Designing a minibinder against a helix-turn-helix transcriptional regulator

The target is a helix-turn-helix transcriptional regulator from Pseudomonadaceae.

Target sequence: LARLAGLSAPRFHARFLAETGQTPMDYVRQRRLQLGRDLLRGSHQSVGEIAAQVGYASQSAFTAALVRQFGTTARQLRQEARDNSR

Starting binder sequence: MSDEREREAADFLEPVARNPTKPRLLEFIDRLLAAFDAGLPEGSPFSDAEFERYLARIIREVEERRAR

Structure prediction before any mutation:
């Protein structure tokens, strides 16, 4: 009995929240932060360059988000990448 | 040229609207994010507000295609 009444931004947001437990922008932020973590592990870009690329206003804000979501800092991720060679 | 990536994301949204499961909803956002990033000038910072407007625009365009 579901009618295809039309797709709207409010309906999309409501359904996304219902199905995933988070808003579309919460998911986007998680994906951008994951990219930042991967870049820290696999590139020589500076932490500041990565923070800007993934949309953080400062290196401090980026690092705080990494700790909040992943339990690790940019410095720790860089150190872990070097130590894995031993 | 960015039109092609946008069109592909919009085409993906149509089956998601019919059966909006978690994996499909997440896949749609992943595709749209890739299209959005491809359209940004190199070195441009990501903007939440701009992405929200882009998402709303794509949704509106898909709705308009279905209405016609």

All structures here are predicted, and every verdict on binding is computed from their interfaces rather than measured.

How does P20Y+L25K+I59V affect the predicted favourability of binding, compared with the template (the best design so far, initially the starting binder)? It goes down sharply. In the template, Pro20 rests against target Arg15, Leu25 against target Phe12, Phe16 and Glu19, and Ile59 against target Leu7, Ser8, Ala9 and Phe12. The variant cannot be placed reliably on the target. Burying a charged lysine beside the phenylalanines is a plausible cause, though any of the edits could contribute.

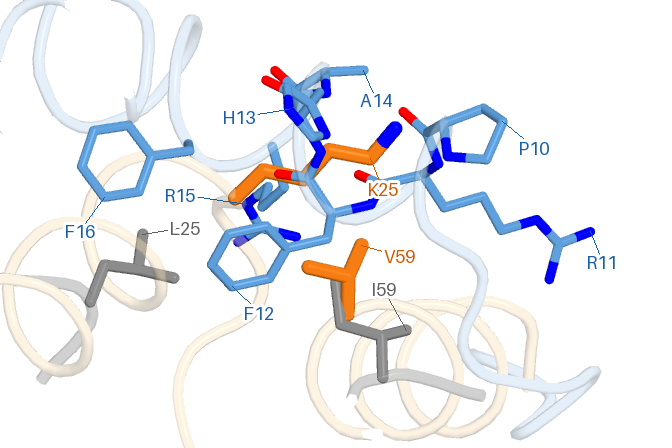
I59V and L25K laid onto the template's pose near target Phe12, Arg15 and Phe16, with old side chains gray, new ones orange and target residues blue. These views use one predicted model apiece and draw its polar contacts as dashes; the text counts only contacts that most of the models share.

Where does the prediction sort K22L+L26A+I59L: stronger binder, weaker binder or no change? Weaker binder. Binder position 22 lets go of target Thr20, Ala26 keeps target Tyr27 but no longer reaches Phe16, and Leu59 keeps target Ala9 and Phe12 while losing Leu7 and Ser8. Each edit thins the packing, so the cost may be shared. Even leucine and isoleucine, equal in size, branch differently and fill different spaces.

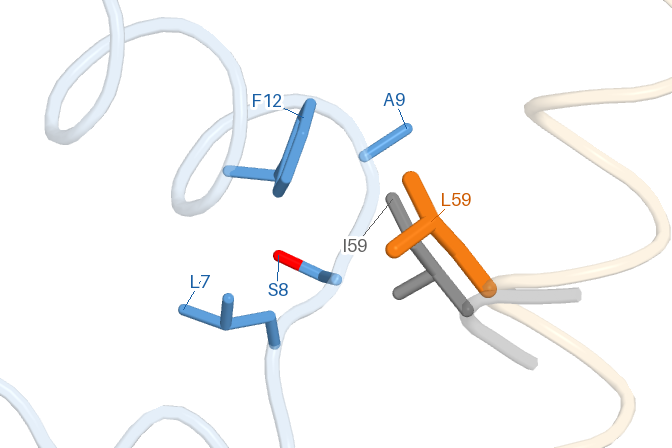
I59L beside target Leu7, Ser8, Ala9 and Phe12.

True or false: L25M+D30E strengthens predicted binding? False; it gets weaker. Binder Met25 keeps the leucine's partners and adds target Arg15. Binder Glu30 preserves the hydrogen bond to target Tyr27 and the salt bridge to Arg31, and now also lies against that arginine. The contacts do not explain the loss, although longer, more flexible side chains generally cost more to hold still.

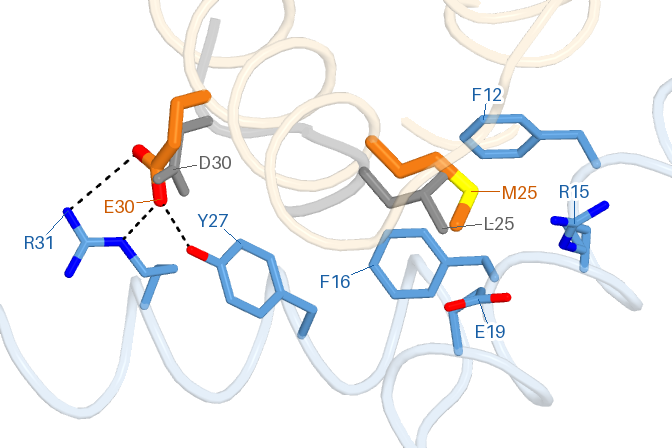
L25M and D30E with target Phe12, Arg15, Phe16, Tyr27 and Arg31.

Is the E52R+L55R+R66Q variant predicted to be the better binder? No, far worse, with no dependable bound arrangement. In the template, Glu52 meets target Met25 and Leu55 meets target Phe12, while Arg66 only grazes target Leu4, Gly6 and Leu7. The new arginines would bring positive charge to hydrophobic patches of an already arginine-rich target, which may account for the result.

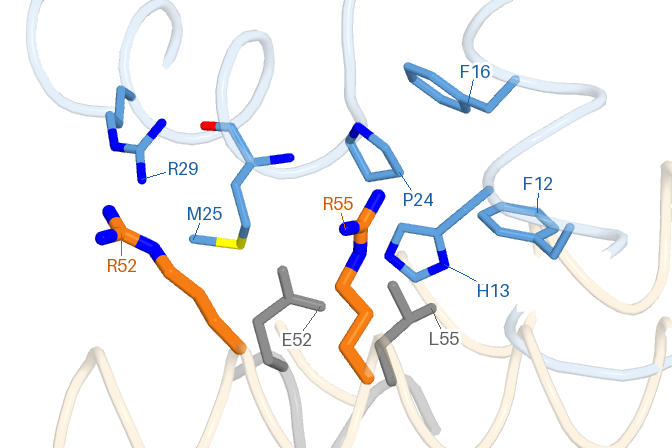
L55R and E52R laid onto the template's pose near target Phe12, His13, Met25 and Arg29.

Would P20Q+A56F+R66V be expected to bind more weakly than the template, or more strongly? Much more weakly, and its position on the target is uncertain. Binder Ala56 only brushes target Ala9, so a phenylalanine there may not fit, and Arg66 is marginal to the interface. Replacing binder Pro20 removes both the ring that meets target Arg15 and a restraint on the loop's backbone. These effects cannot be separated here.

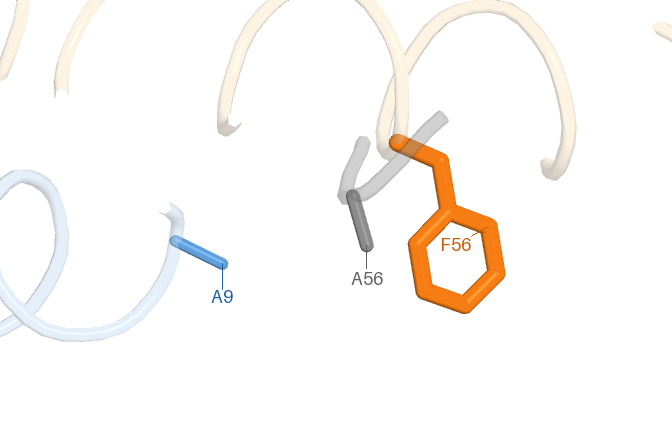
A56F laid onto the template's pose beside target Ala9.

What happens to the computed favourability of binding with P20F+E63V? It falls steeply, and no trustworthy complex emerges. The template's Glu63 lies against target Gly6 and Leu7 and hydrogen-bonds to the Leu7 backbone, which a valine side chain cannot do. Binder Pro20 has now given way to tyrosine, glutamine and phenylalanine with the same result. That suggests the loop needs its proline, although other edits are present each time.

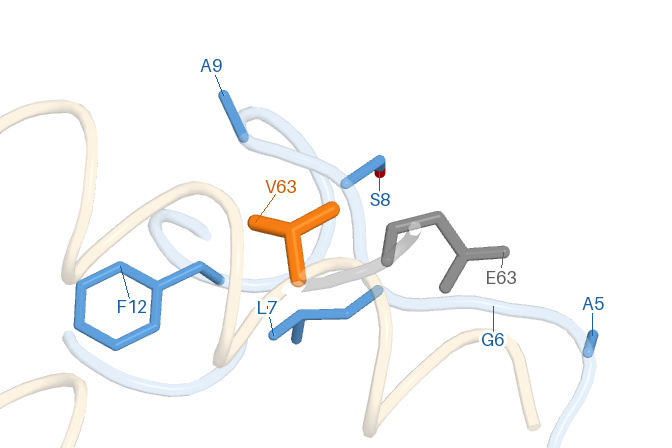
E63V laid onto the template's pose near target Gly6, Leu7 and Ser8.

Stronger binder, weaker binder or no change: which is predicted for F46L+E63A? Essentially no change, so the template stays. Phe46, in a binder loop, spans target Val28, Arg32 and Gly55, whereas leucine reaches only Arg32. Binder Ala63 loses the hydrogen bond but still touches target Leu7, and binder Val62 now joins it there. Either the lost contacts matter little in this template, or the new packing offsets them.

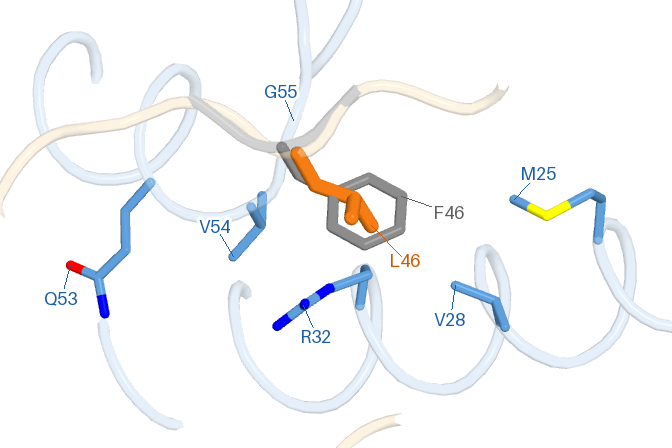
F46L near target Val28, Arg32 and Gly55.

Is it true or false that R24N+E63S strengthens modelled binding? False; it is essentially unchanged, and neither edit is kept. Binder position 24 has no lasting contact with the target as either arginine or asparagine. Binder Ser63 gives up the glutamate's packing but keeps a hydrogen bond to the backbone of target Leu7. Together with the previous step, this suggests that position 63 tolerates small side chains.

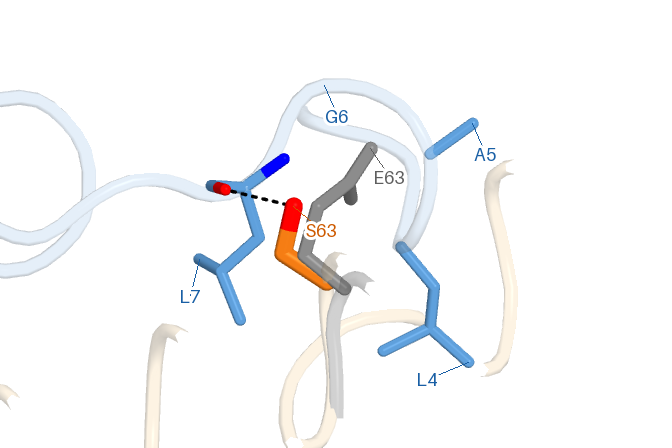
E63S beside target Leu4, Ala5, Gly6 and Leu7.

Does D48Y+E52F+I59L give the better predicted binder? No, a far worse one, without a well-defined docking position. The template's Asp48 forms a salt bridge with target Arg29 and, like Glu52, touches target Met25. Aromatic rings can suit methionine, but these add bulk and remove negative charge near the arginine. The lost charge pairing is a likely cause, and I59L, part of an earlier weaker prediction, may add to it.

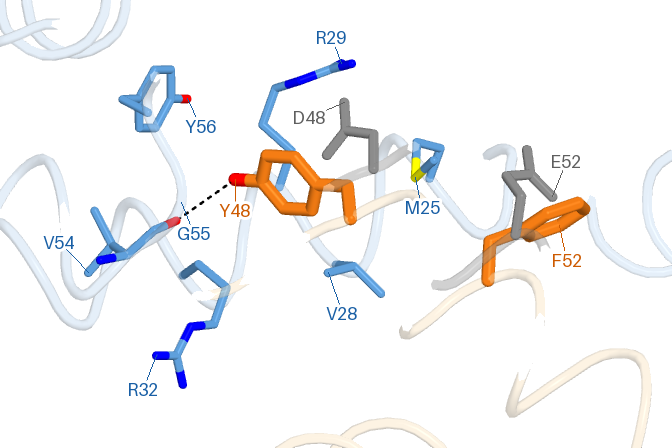
D48Y and E52F with target Met25, Val28, Arg29 and Arg32.

Should we expect L26D+G39S+E63S to bind more weakly than the template, or more strongly? Far more weakly, by prediction, with no reliable placement. Binder Gly39 makes no persistent target contact, and E63S appears tolerated in an earlier step. Suspicion therefore falls on L26D, which puts a short, charged side chain where leucine covers target Phe16 and Tyr27. An effect of G39S on the binder's fold remains possible.

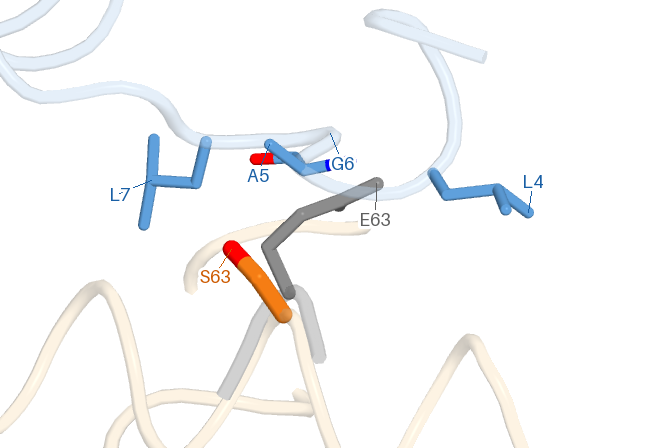
E63S with target Leu4, Gly6 and Leu7.

How does the predicted favourability of binding respond to L25I+F46W? It goes down. Binder Ile25 keeps the same partners as leucine. Binder Trp46 keeps those of phenylalanine and adds target Val54 and a backbone-to-backbone hydrogen bond with target Ala52. Elsewhere, binder Glu63 loses its hydrogen bond to target Leu7, but that bond has already looked dispensable. The contacts offer no clear explanation, and touching more of the target need not mean fitting it better.

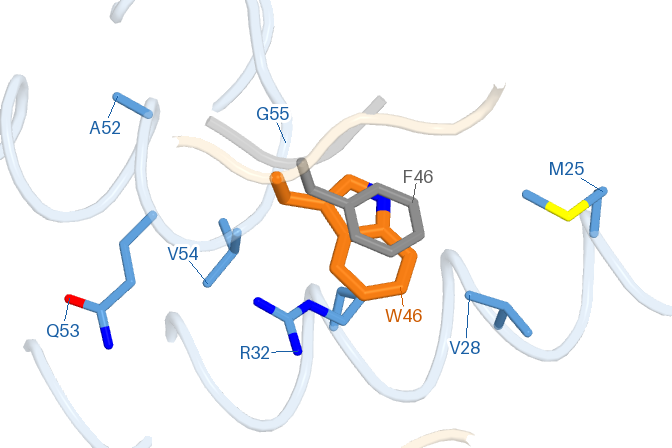
F46W among target Val28, Arg32, Ala52, Val54 and Gly55.

Which predicted bin does D48L+R66Q belong in: stronger, weaker or unchanged? Weaker, by a wide margin, and the bound arrangement becomes uncertain. Leucine is close to aspartate in shape but cannot replace the salt bridge from binder Asp48 to target Arg29. Since binder Arg66 only skims the target, the missing charge is the likelier cause. Still, every variant that replaces Arg66 also fares badly, so R66Q cannot be cleared.

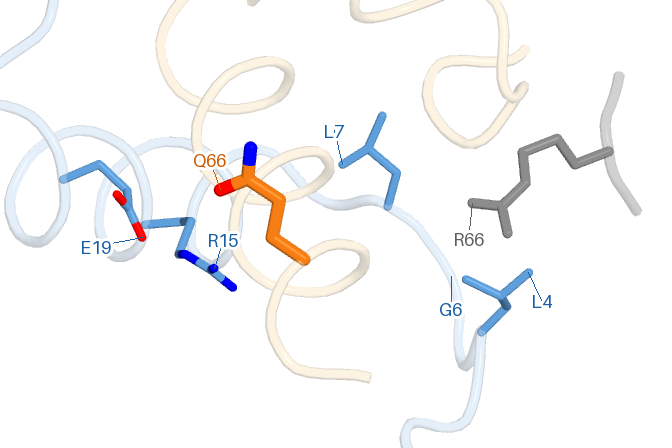
R66Q laid onto the template's pose near target Leu4, Gly6 and Leu7.

True or false: L25W+L26E improves computed binding? False; it weakens. Binder Trp25 keeps the leucine's contacts and reaches target Arg15, while binder Pro20 loses its hold on that arginine, perhaps displaced by the larger ring. Binder Glu26 retains target Tyr27 but not Phe16, just as alanine does. Alanine, aspartate and glutamate at position 26 all accompany losses, consistent with a need for a sizeable hydrophobic side chain.

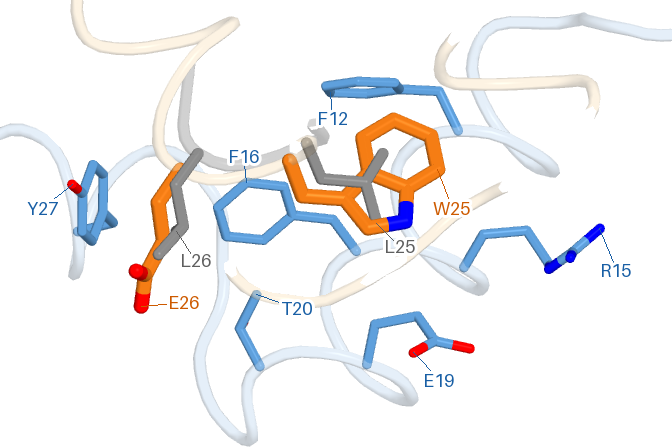
L25W and L26E with target Phe12, Arg15, Phe16 and Tyr27.

Is R18E+P23A+D48E predicted to bind better than the template? Yes, better, and this variant becomes the template. Binder Glu48 keeps the contact with target Met25 and the salt bridge to Arg29, and its longer side chain now also lies along that arginine. Nearby, binder Pro45 meets target Ala52, and the backbone of binder Phe46 hydrogen-bonds to that alanine's backbone. Binder Glu63 loses its bond to target Leu7.

Keeping the charge while extending the reach may be what helps, given how the tyrosine and leucine variants at position 48 fare. Yet the credit may be shared. Binder positions 18 and 23 make no stable target contact before or after, but R18E makes the binder more negative, and P23A could change how its second helix begins.

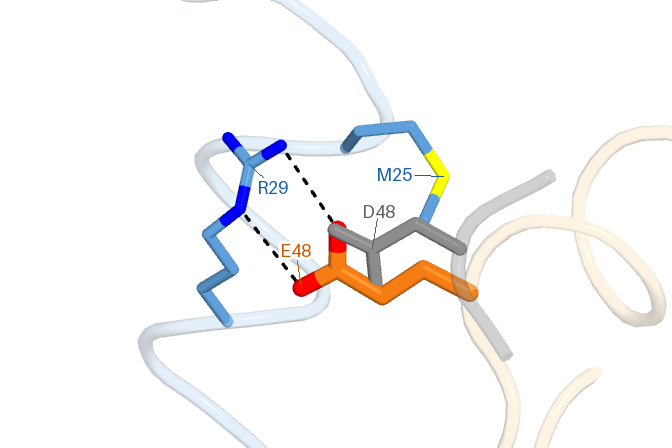
D48E beside target Met25 and Arg29.

Would A17L+E42P bind more weakly than this new template, or more strongly? More strongly, according to the prediction, and both edits are carried forward. Binder Ala17 only grazes target Leu1 and Leu7, whereas leucine reaches the ring of target Phe12. Binder Leu25 also gains target Thr20, while Ile29 loses target Phe12 and Ile59 loses target Ala9. Better hydrophobic cover of Phe12 is a reasonable explanation. Binder position 42 stays clear of steady contact, but a proline could help by stiffening its loop.

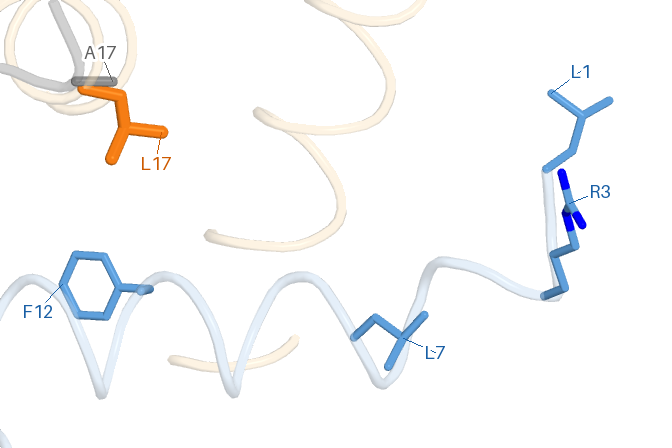
A17L near target Leu1, Leu7 and Phe12.

How is the modelled favourability of binding affected by F46L+E48D+L55F? It drops a long way, and the template stands. Binder Leu46 loses target Val28 and Gly55, and its backbone hydrogen bond moves from target Ala52 to Gln53. Binder Asp48 stops lying along target Arg29 but forms salt bridges with both Arg29 and Arg32, while binder Asp37 loses its own bridge to Arg32. Binder Phe55 engages target Phe12 and His13, which leucine only brushes, and binder Ile29 regains Phe12.

F46L appears tolerated in the earlier template, so it is hard to blame alone. The smaller side chains at 46 and 48 and the added bulk at 55 may together shift how the binder sits.

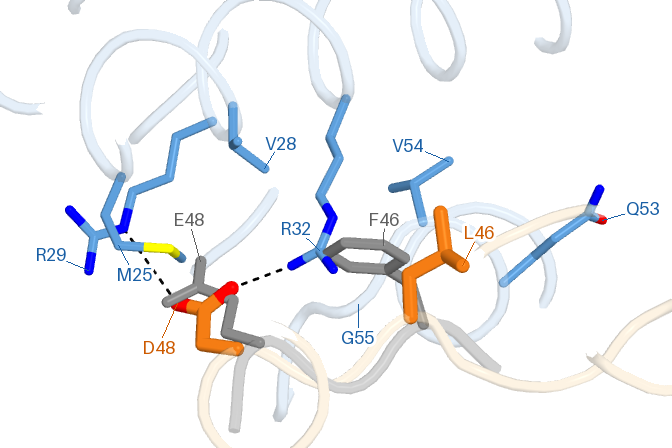
F46L and E48D with target Val28, Arg29, Arg32 and Gln53.

The best design overall carries A17L+R18E+P23A+E42P+D48E. It is predicted to bind far better than the starting design, and its interface is modelled with confidence.

Final binder sequence: MSDEREREAADFLEPVLENPTKARLLEFIDRLLAAFDAGLPPGSPFSEAEFERYLARIIREVEERRAR

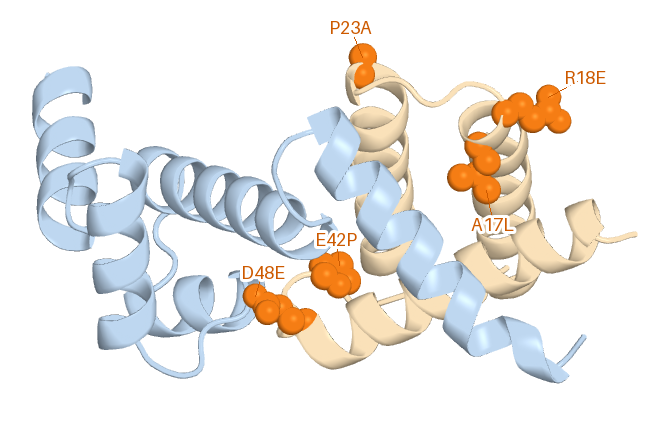
The whole final complex, with the target pale blue, the binder pale orange and side chains that differ from the start as orange spheres.

What does this target want from a binder? The predictions favour hydrophobic cover for its aromatic residues. Binder Leu17, Leu25, Phe28 and Ile59 gather around target Phe12, while binder Leu26 and Ile29 cover target Phe16 and Tyr27. Binder Leu33, Phe46 and Phe51 extend that surface over target Val28, and the loop at binder Pro45 and Phe46 meets target Ala52. The predictions also favour acidic partners for the target's arginines: binder Asp30 for Arg31, Asp37 for Arg32 and Glu48 for Arg29. Binder position 63 appears more forgiving, accepting alanine or serine.

The predictions argue against replacing binder Pro20, putting charge at positions 25, 26 or 55, removing the acid at 48, or trading Leu25 and Ile59 even for similar hydrophobic residues. Because every step combines edits, these preferences are inferences, but together they point to close-fitting hydrophobic side chains bordered by well-placed negative charges.